Target, a DUF2489 domain-containing protein from Pseudomonadota: MTEPHWTTYLAALLTPTIAVFGASIAYHQWRTAQNKLKLDLFERRLSIYEAARDYLASVLTSGKTSQEAELKFLSGTRGAKWLFDDAIVQYLDNVLWHKICELGCIQSELEGLPAGEERSRNVHASADIRKWMVEQTSVLDKKFSPYLSLRH

Starting design, a 78-residue minibinder: MEIIEKILEKLIKEAKKRIAELFKELDEVEASGDEEKRMELAKKILAATRVIFRLKRLLERVKRRRGEIKRKIRRIFF

Backbone model:
Amino acid sequence: MTEPHWTTYLAALLTPTIAVFGASIAYHQWRTAQNKLKLDLFERRLSIYEAARDYLASVLTSGKTSQEAELKFLSGTRGAKWLFDDAIVQYLDNVLWHKICELGCIQSELEGLPAGEERSRNVHASADIRKWMVEQTSVLDKKFSPYLSLRH
Amino acid sequence: MEIIEKILEKLIKEAKKRIAELFKELDEVEASGDEEKRMELAKKILAATRVIFRLKRLLERVKRRRGEIKRKIRRIFF
């Protein structure tokens, strides 16, 4: 054996030093991945909330609904079943969606109705739905708050 | 009268079945990521849902007119 002993000691110190750095790097990578998963879930949930909020805002601002807004709502909220409980999914897919479609139907009928009792009925029905939609901005915030921490 | 109401009720029922099938197709297409098919199905769902509401509103008008006719007949003959 003609090899110097100090090279053996140097190699022995290098190995545990590299292992400590490797473990530290692995721990930080694991923590970063966990934080990314939490952020990704939040962003996906926020996207669903924004799709519903944006529809309501478009109706409240313009006073009417459009096929473009309705399709954006349907497309933007389909992922909710993977991200929220059944109560929110049922609200979006049935309660809100049906009001959206009902408003669109009434709005289309008004385009063809002359002044009269039937037109007046449709004008009041449209106004009632839009008033209900004003109230839904608060309902939306309340329903989504537990998932998004929207409180101040 | 009653025949028209039964026809409308049957059409509404069939349209609801079609919508359920369309939502199933949309969910399958969302998994594949085909944006064109996704948009086409969304348009079909919107159109079908609007048809259901149009039929429901027509049914309500038919039922209202029947009730008016029955009340007029009762007033004249009784």

The site lay on the target's helices. It included nonpolar L71, L74, W97 and I106, cysteines C101 and C105, polar S75 and H98, basic R78 and K81, and acidic E70, E109 and E118. The binder faced it with its first two helices. Nothing was tested at the bench: all structures and changes in binding were predictions.

## Variant 1: D27I

Replacing binder D27 with isoleucine sent computed binding sharply down. The aspartate, on helix 1, had formed salt bridges with target R78 and K81, which a hydrocarbon side chain cannot do. The variant could not be placed reliably on the target, and the starting sequence remained the working design.

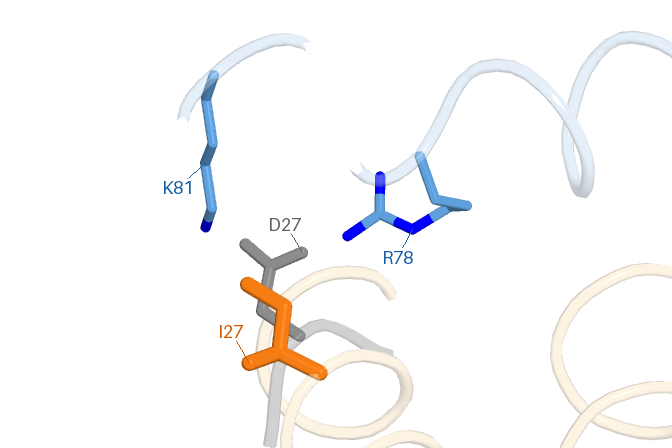
D27I near target R78 and K81, with the old side chain gray, the new one orange and target residues blue. Throughout, dashed lines are the polar contacts of just the one model drawn; some don't hold up in repeat predictions, and the text doesn't count them.

## Variant 2: R57L

With R57L, on helix 2, computed binding went down. The arginine had packed against target I106 and E109, formed a salt bridge with E109 and hydrogen-bonded to N122. Leucine offers no polar group, but its pose was too uncertain to establish a cause. R57 stayed.

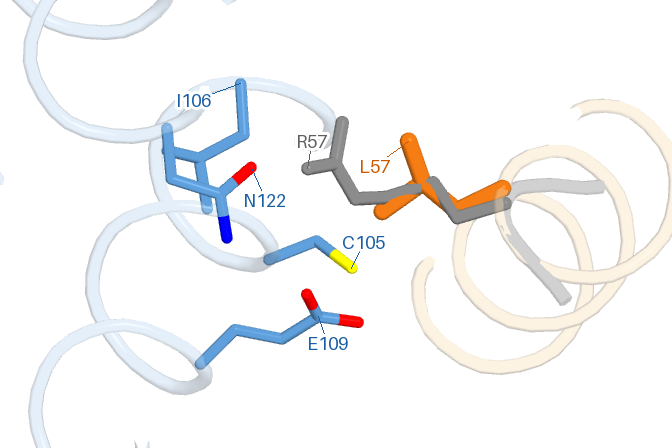
R57L with target C105, I106, E109 and N122.

## Variant 3: R50K

R50K raised computed binding and entered the working design. Like arginine, the lysine on helix 2 paired with target E70 and lay against G104, so the contacts did not explain the gain.

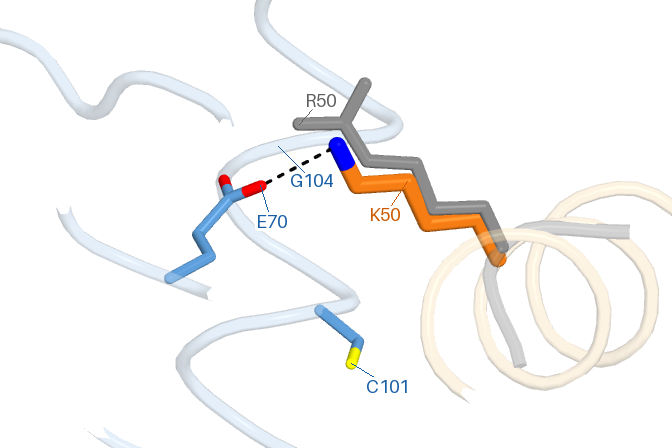
R50K beside target E70, C101 and G104.

## Variant 4: F53H

Computed binding went up with F53H, which was kept. On helix 2, histidine preserved the phenylalanine's packing against target H98, C101, E102 and C105 while hydrogen-bonding to the backbone and side chain of H98. Binder T49 also gained a hydrogen bond to target W97, and I45 packed there. A ring with polar nitrogens appeared to suit this partly polar patch.

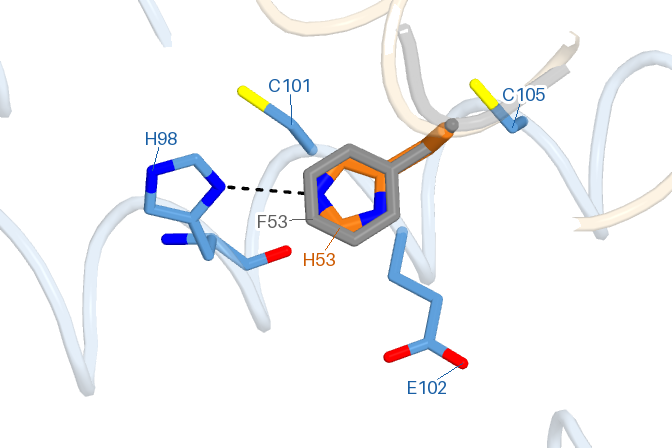
F53H among target H98, C101, E102 and C105.

## Variant 5: H53L

Changing that histidine to leucine brought computed binding down. Leucine touched only target C101 and E102, losing H98 and C105, and binder I45 left target W97. This supported the idea that the bonds to H98 mattered, and H53 was retained.

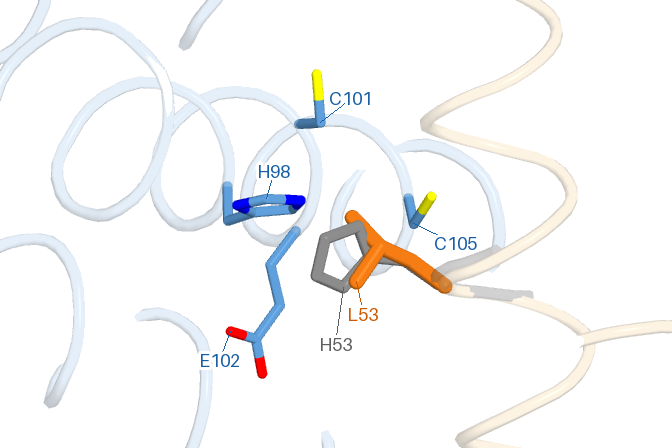
H53L with target H98, C101, E102 and C105.

## Variant 6: A42L

A42L pushed computed binding up and was carried forward. The alanine on helix 2 had only grazed target L71, L74 and S75, whereas leucine rested against L74 and S75, probably filling spare room. Binder E30 also gained a salt bridge to target R78, and binder R38 hydrogen-bonded to S75, though D27 and I45 lost some packing.

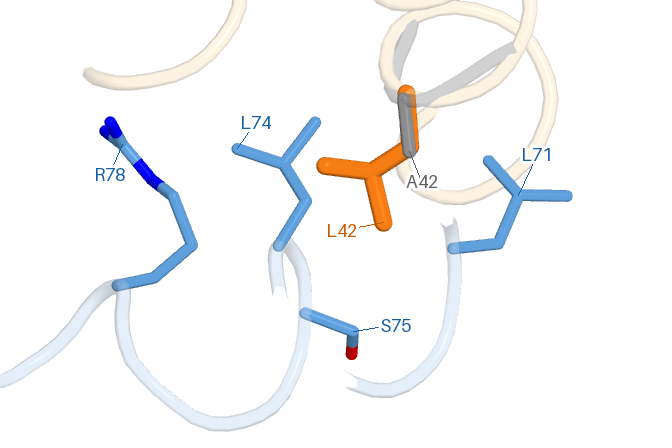
A42L near target L71, L74, S75 and R78.

## Variant 7: F23N

Computed binding held about level with F23N, on helix 1. The ring's packing on target L74 gave way to a hydrogen bond with R78, perhaps an even trade. The working design kept F23.

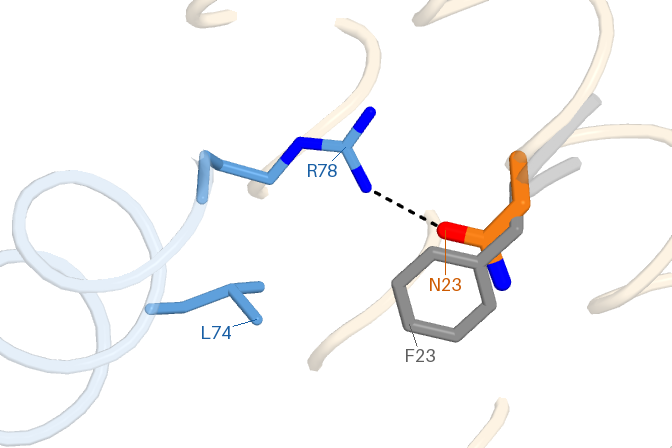
F23N beside target L74 and R78.

## Variant 8: R61Q

R61Q left computed binding much as it was and was not adopted. On helix 2, salt bridges to target E109 and E118 became a hydrogen bond to E118, suggesting that a neutral polar group could serve here.

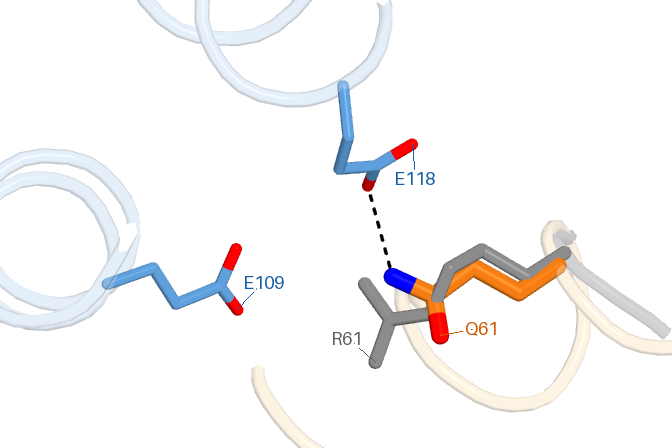
R61Q with target E109 and E118.

## Variant 9: I4L, M39E and I52Y

Together, I4L, M39E and I52Y took computed binding up, and all joined the working design. Binder positions 4 (helix 1) and 39 (helix 2) had no lasting target contact before or after. Y52, on helix 2, reached target H98, which isoleucine had not. Binder E30 added a salt bridge to target K81 and I45 regained W97, while H53 lost C105. The tyrosine's packing was a plausible contributor, but no replacement was tested alone.

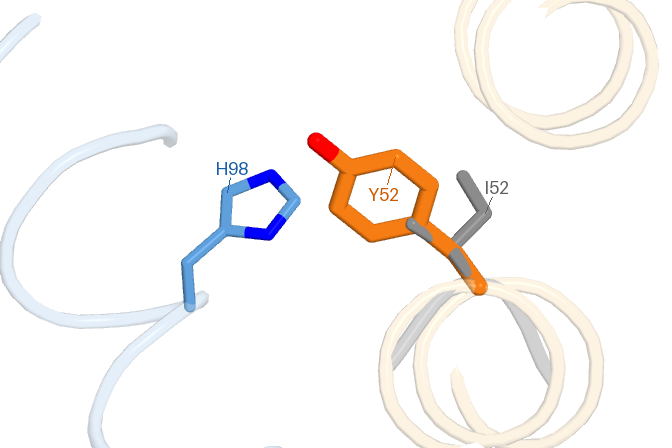
I52Y next to target H98.

## Variant 10: R38W

Tryptophan in place of binder R38, on helix 2, made little difference to computed binding. It packed against target S75, where arginine had hydrogen-bonded to both backbone and side chain. R38 stayed.

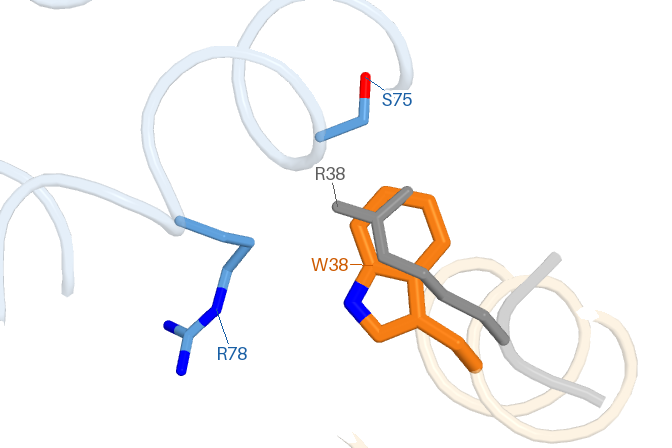
R38W near target S75 and R78.

## Variant 11: R54V

With R54V, computed binding scarcely moved. The arginine on helix 2 had leaned on target C105, which the shorter valine only brushed, so this contact seemed to contribute little. The variant was set aside.

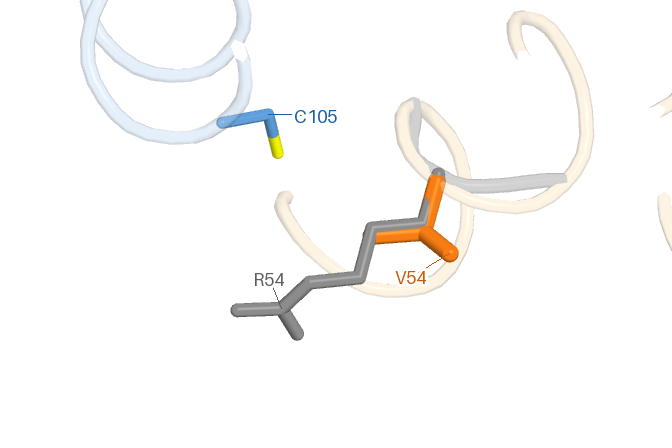
R54V beside target C105.

## Variant 12: F23Y, L42I and R57D

Computed binding fell when F23Y, L42I and R57D were combined, and none was kept. Y23 hydrogen-bonded to target W97 instead of packing on L74 and W97, while I42 held L74 and S75 and added L71. D57 gave up the arginine's contacts and put a negative charge near target E109. Repulsion was a likely factor, but the replacements' effects could not be separated.

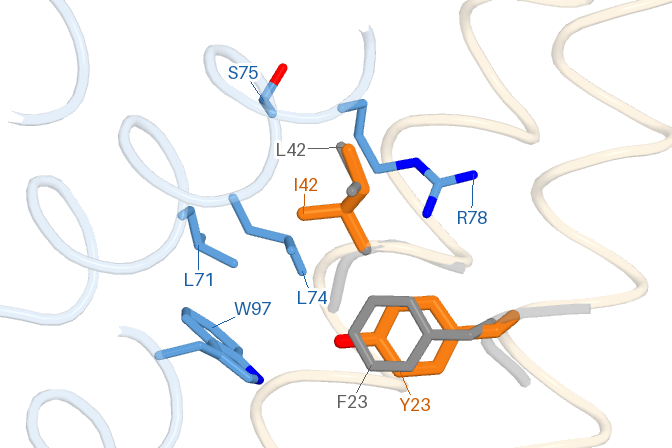
L42I and F23Y with target L71, L74, S75, R78 and W97.

## Variant 13: K50M

K50M produced no clear change in computed binding. Methionine lost the salt bridge to target E70 but extended its packing from C105 to C101 and G104, which may have compensated. The working design retained K50.

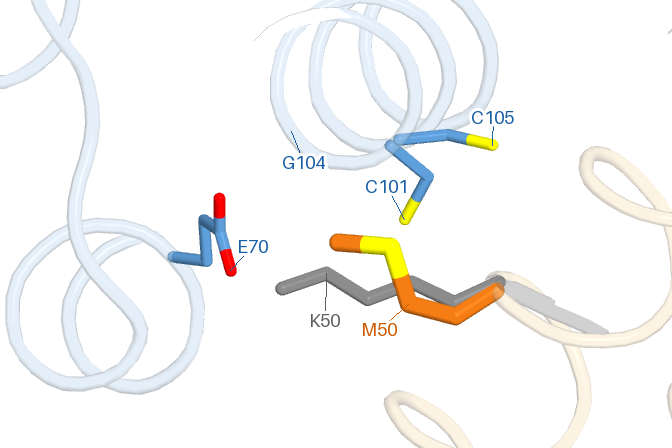
K50M among target E70, C101, G104 and C105.

## Variant 14: R57L

Tried again in the current working design, R57L left computed binding roughly steady. Leucine kept the packing on target I106 without reaching E109 or N122, and binder H53 regained C105. Given the earlier drop, the intervening replacements may have made the interface less dependent on this arginine. R57 remained.

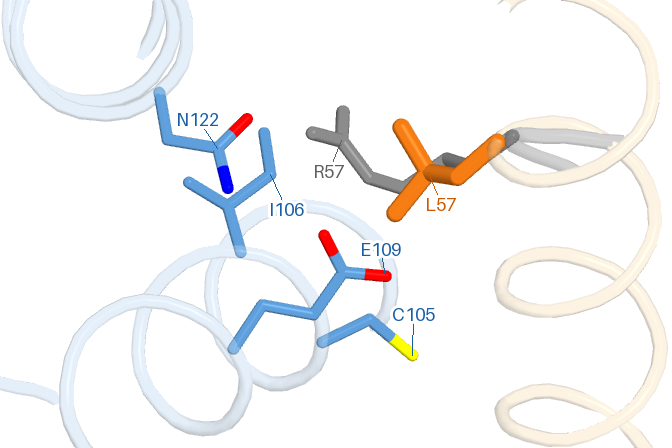
R57L near target C105, I106, E109 and N122.

## Variant 15: R54N

Computed binding was about the same with R54N, which was not taken forward. Asparagine packed against target C105 as arginine had. As with valine, removing the binder's charge here appeared to cost little.

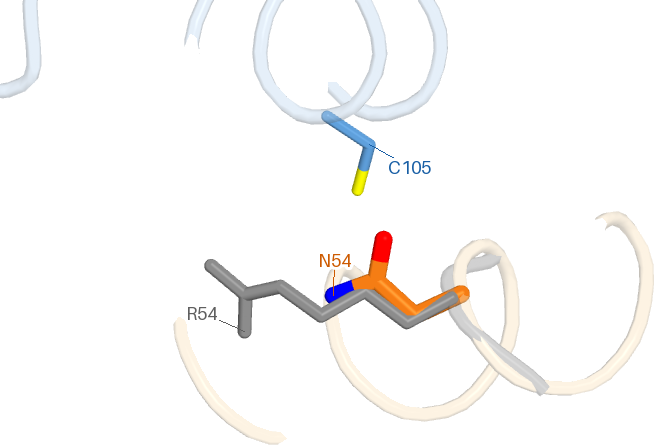
R54N next to target C105.

## Variant 16: L46E

L46E, on helix 2, drove computed binding far down. The leucine had nestled among target Q67, E70, L71 and W97. No dependable pose emerged for the variant, but a carboxylate would probably be poorly solvated there and repelled by E70. L46 stayed.

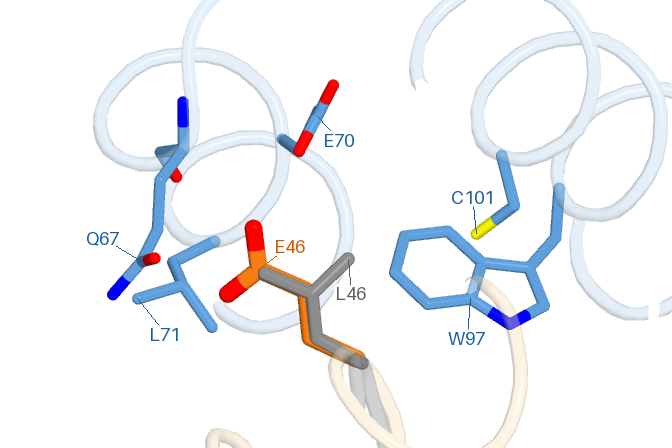
L46E laid onto the earlier design's pose, with target Q67, E70, L71, W97 and C101.

## Variant 17: R38H

R38H had no appreciable effect on computed binding and was not kept. Histidine made no persistent target contact, so the arginine's hydrogen bonds to target S75 seemed dispensable, in agreement with the tryptophan variant.

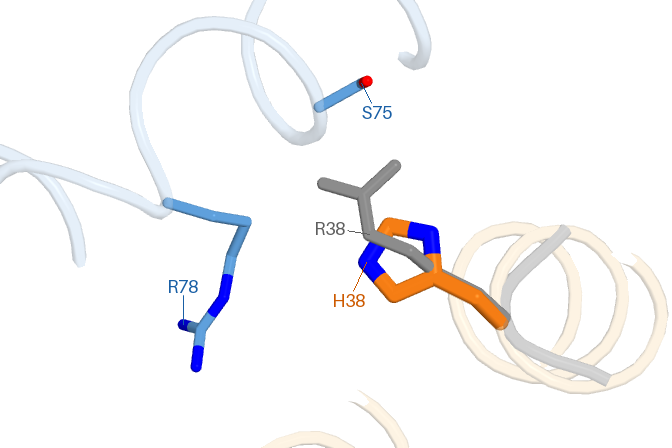
R38H near target S75 and R78.

## The final design

The best design overall was variant 9, carrying I4L, M39E, A42L, R50K, I52Y and F53H. Its computed binding was far above that of the starting design, and its interface was predicted with confidence.

Final sequence: MEILEKILEKLIKEAKKRIAELFKELDEVEASGDEEKREELLKKILAATKVYHRLKRLLERVKRRRGEIKRKIRRIFF

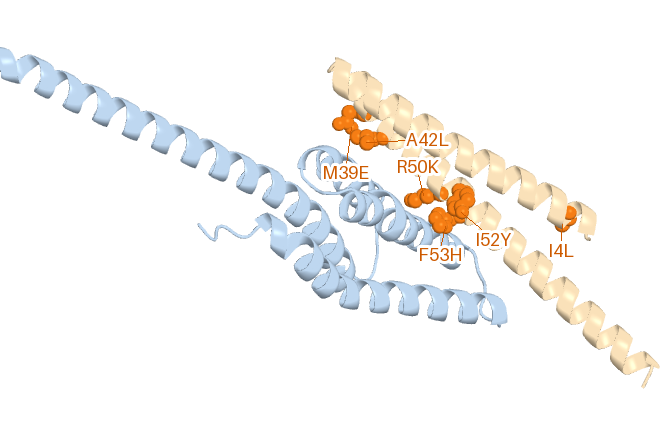
The final complex, with the target pale blue, the binder pale orange and side chains that differ from the start as orange spheres.

## What the target wants

The predictions favored a nonpolar center with matched charges around it. Binder L46 sat by target L71 and W97, and leucine suited position 42 better than alanine, against L74 and S75. Acidic D27, joined by E30, faced target R78 and K81. At target H98, the preference was for a hydrogen-bonding histidine at binder position 53, with Y52 a possible further help.

Binder position 50 did better with lysine than arginine beside target E70, though methionine served about as well. R57 was the safer choice near target E109, with leucine tolerated only in the later design. Binder positions 23, 38, 54 and 61 accepted the single replacements tried.

Above all, the predictions argued against putting an acid at binder position 46 or trading the one at 27 for a nonpolar side chain. They also disfavored leucine at 53 and, less certainly, aspartate at 57.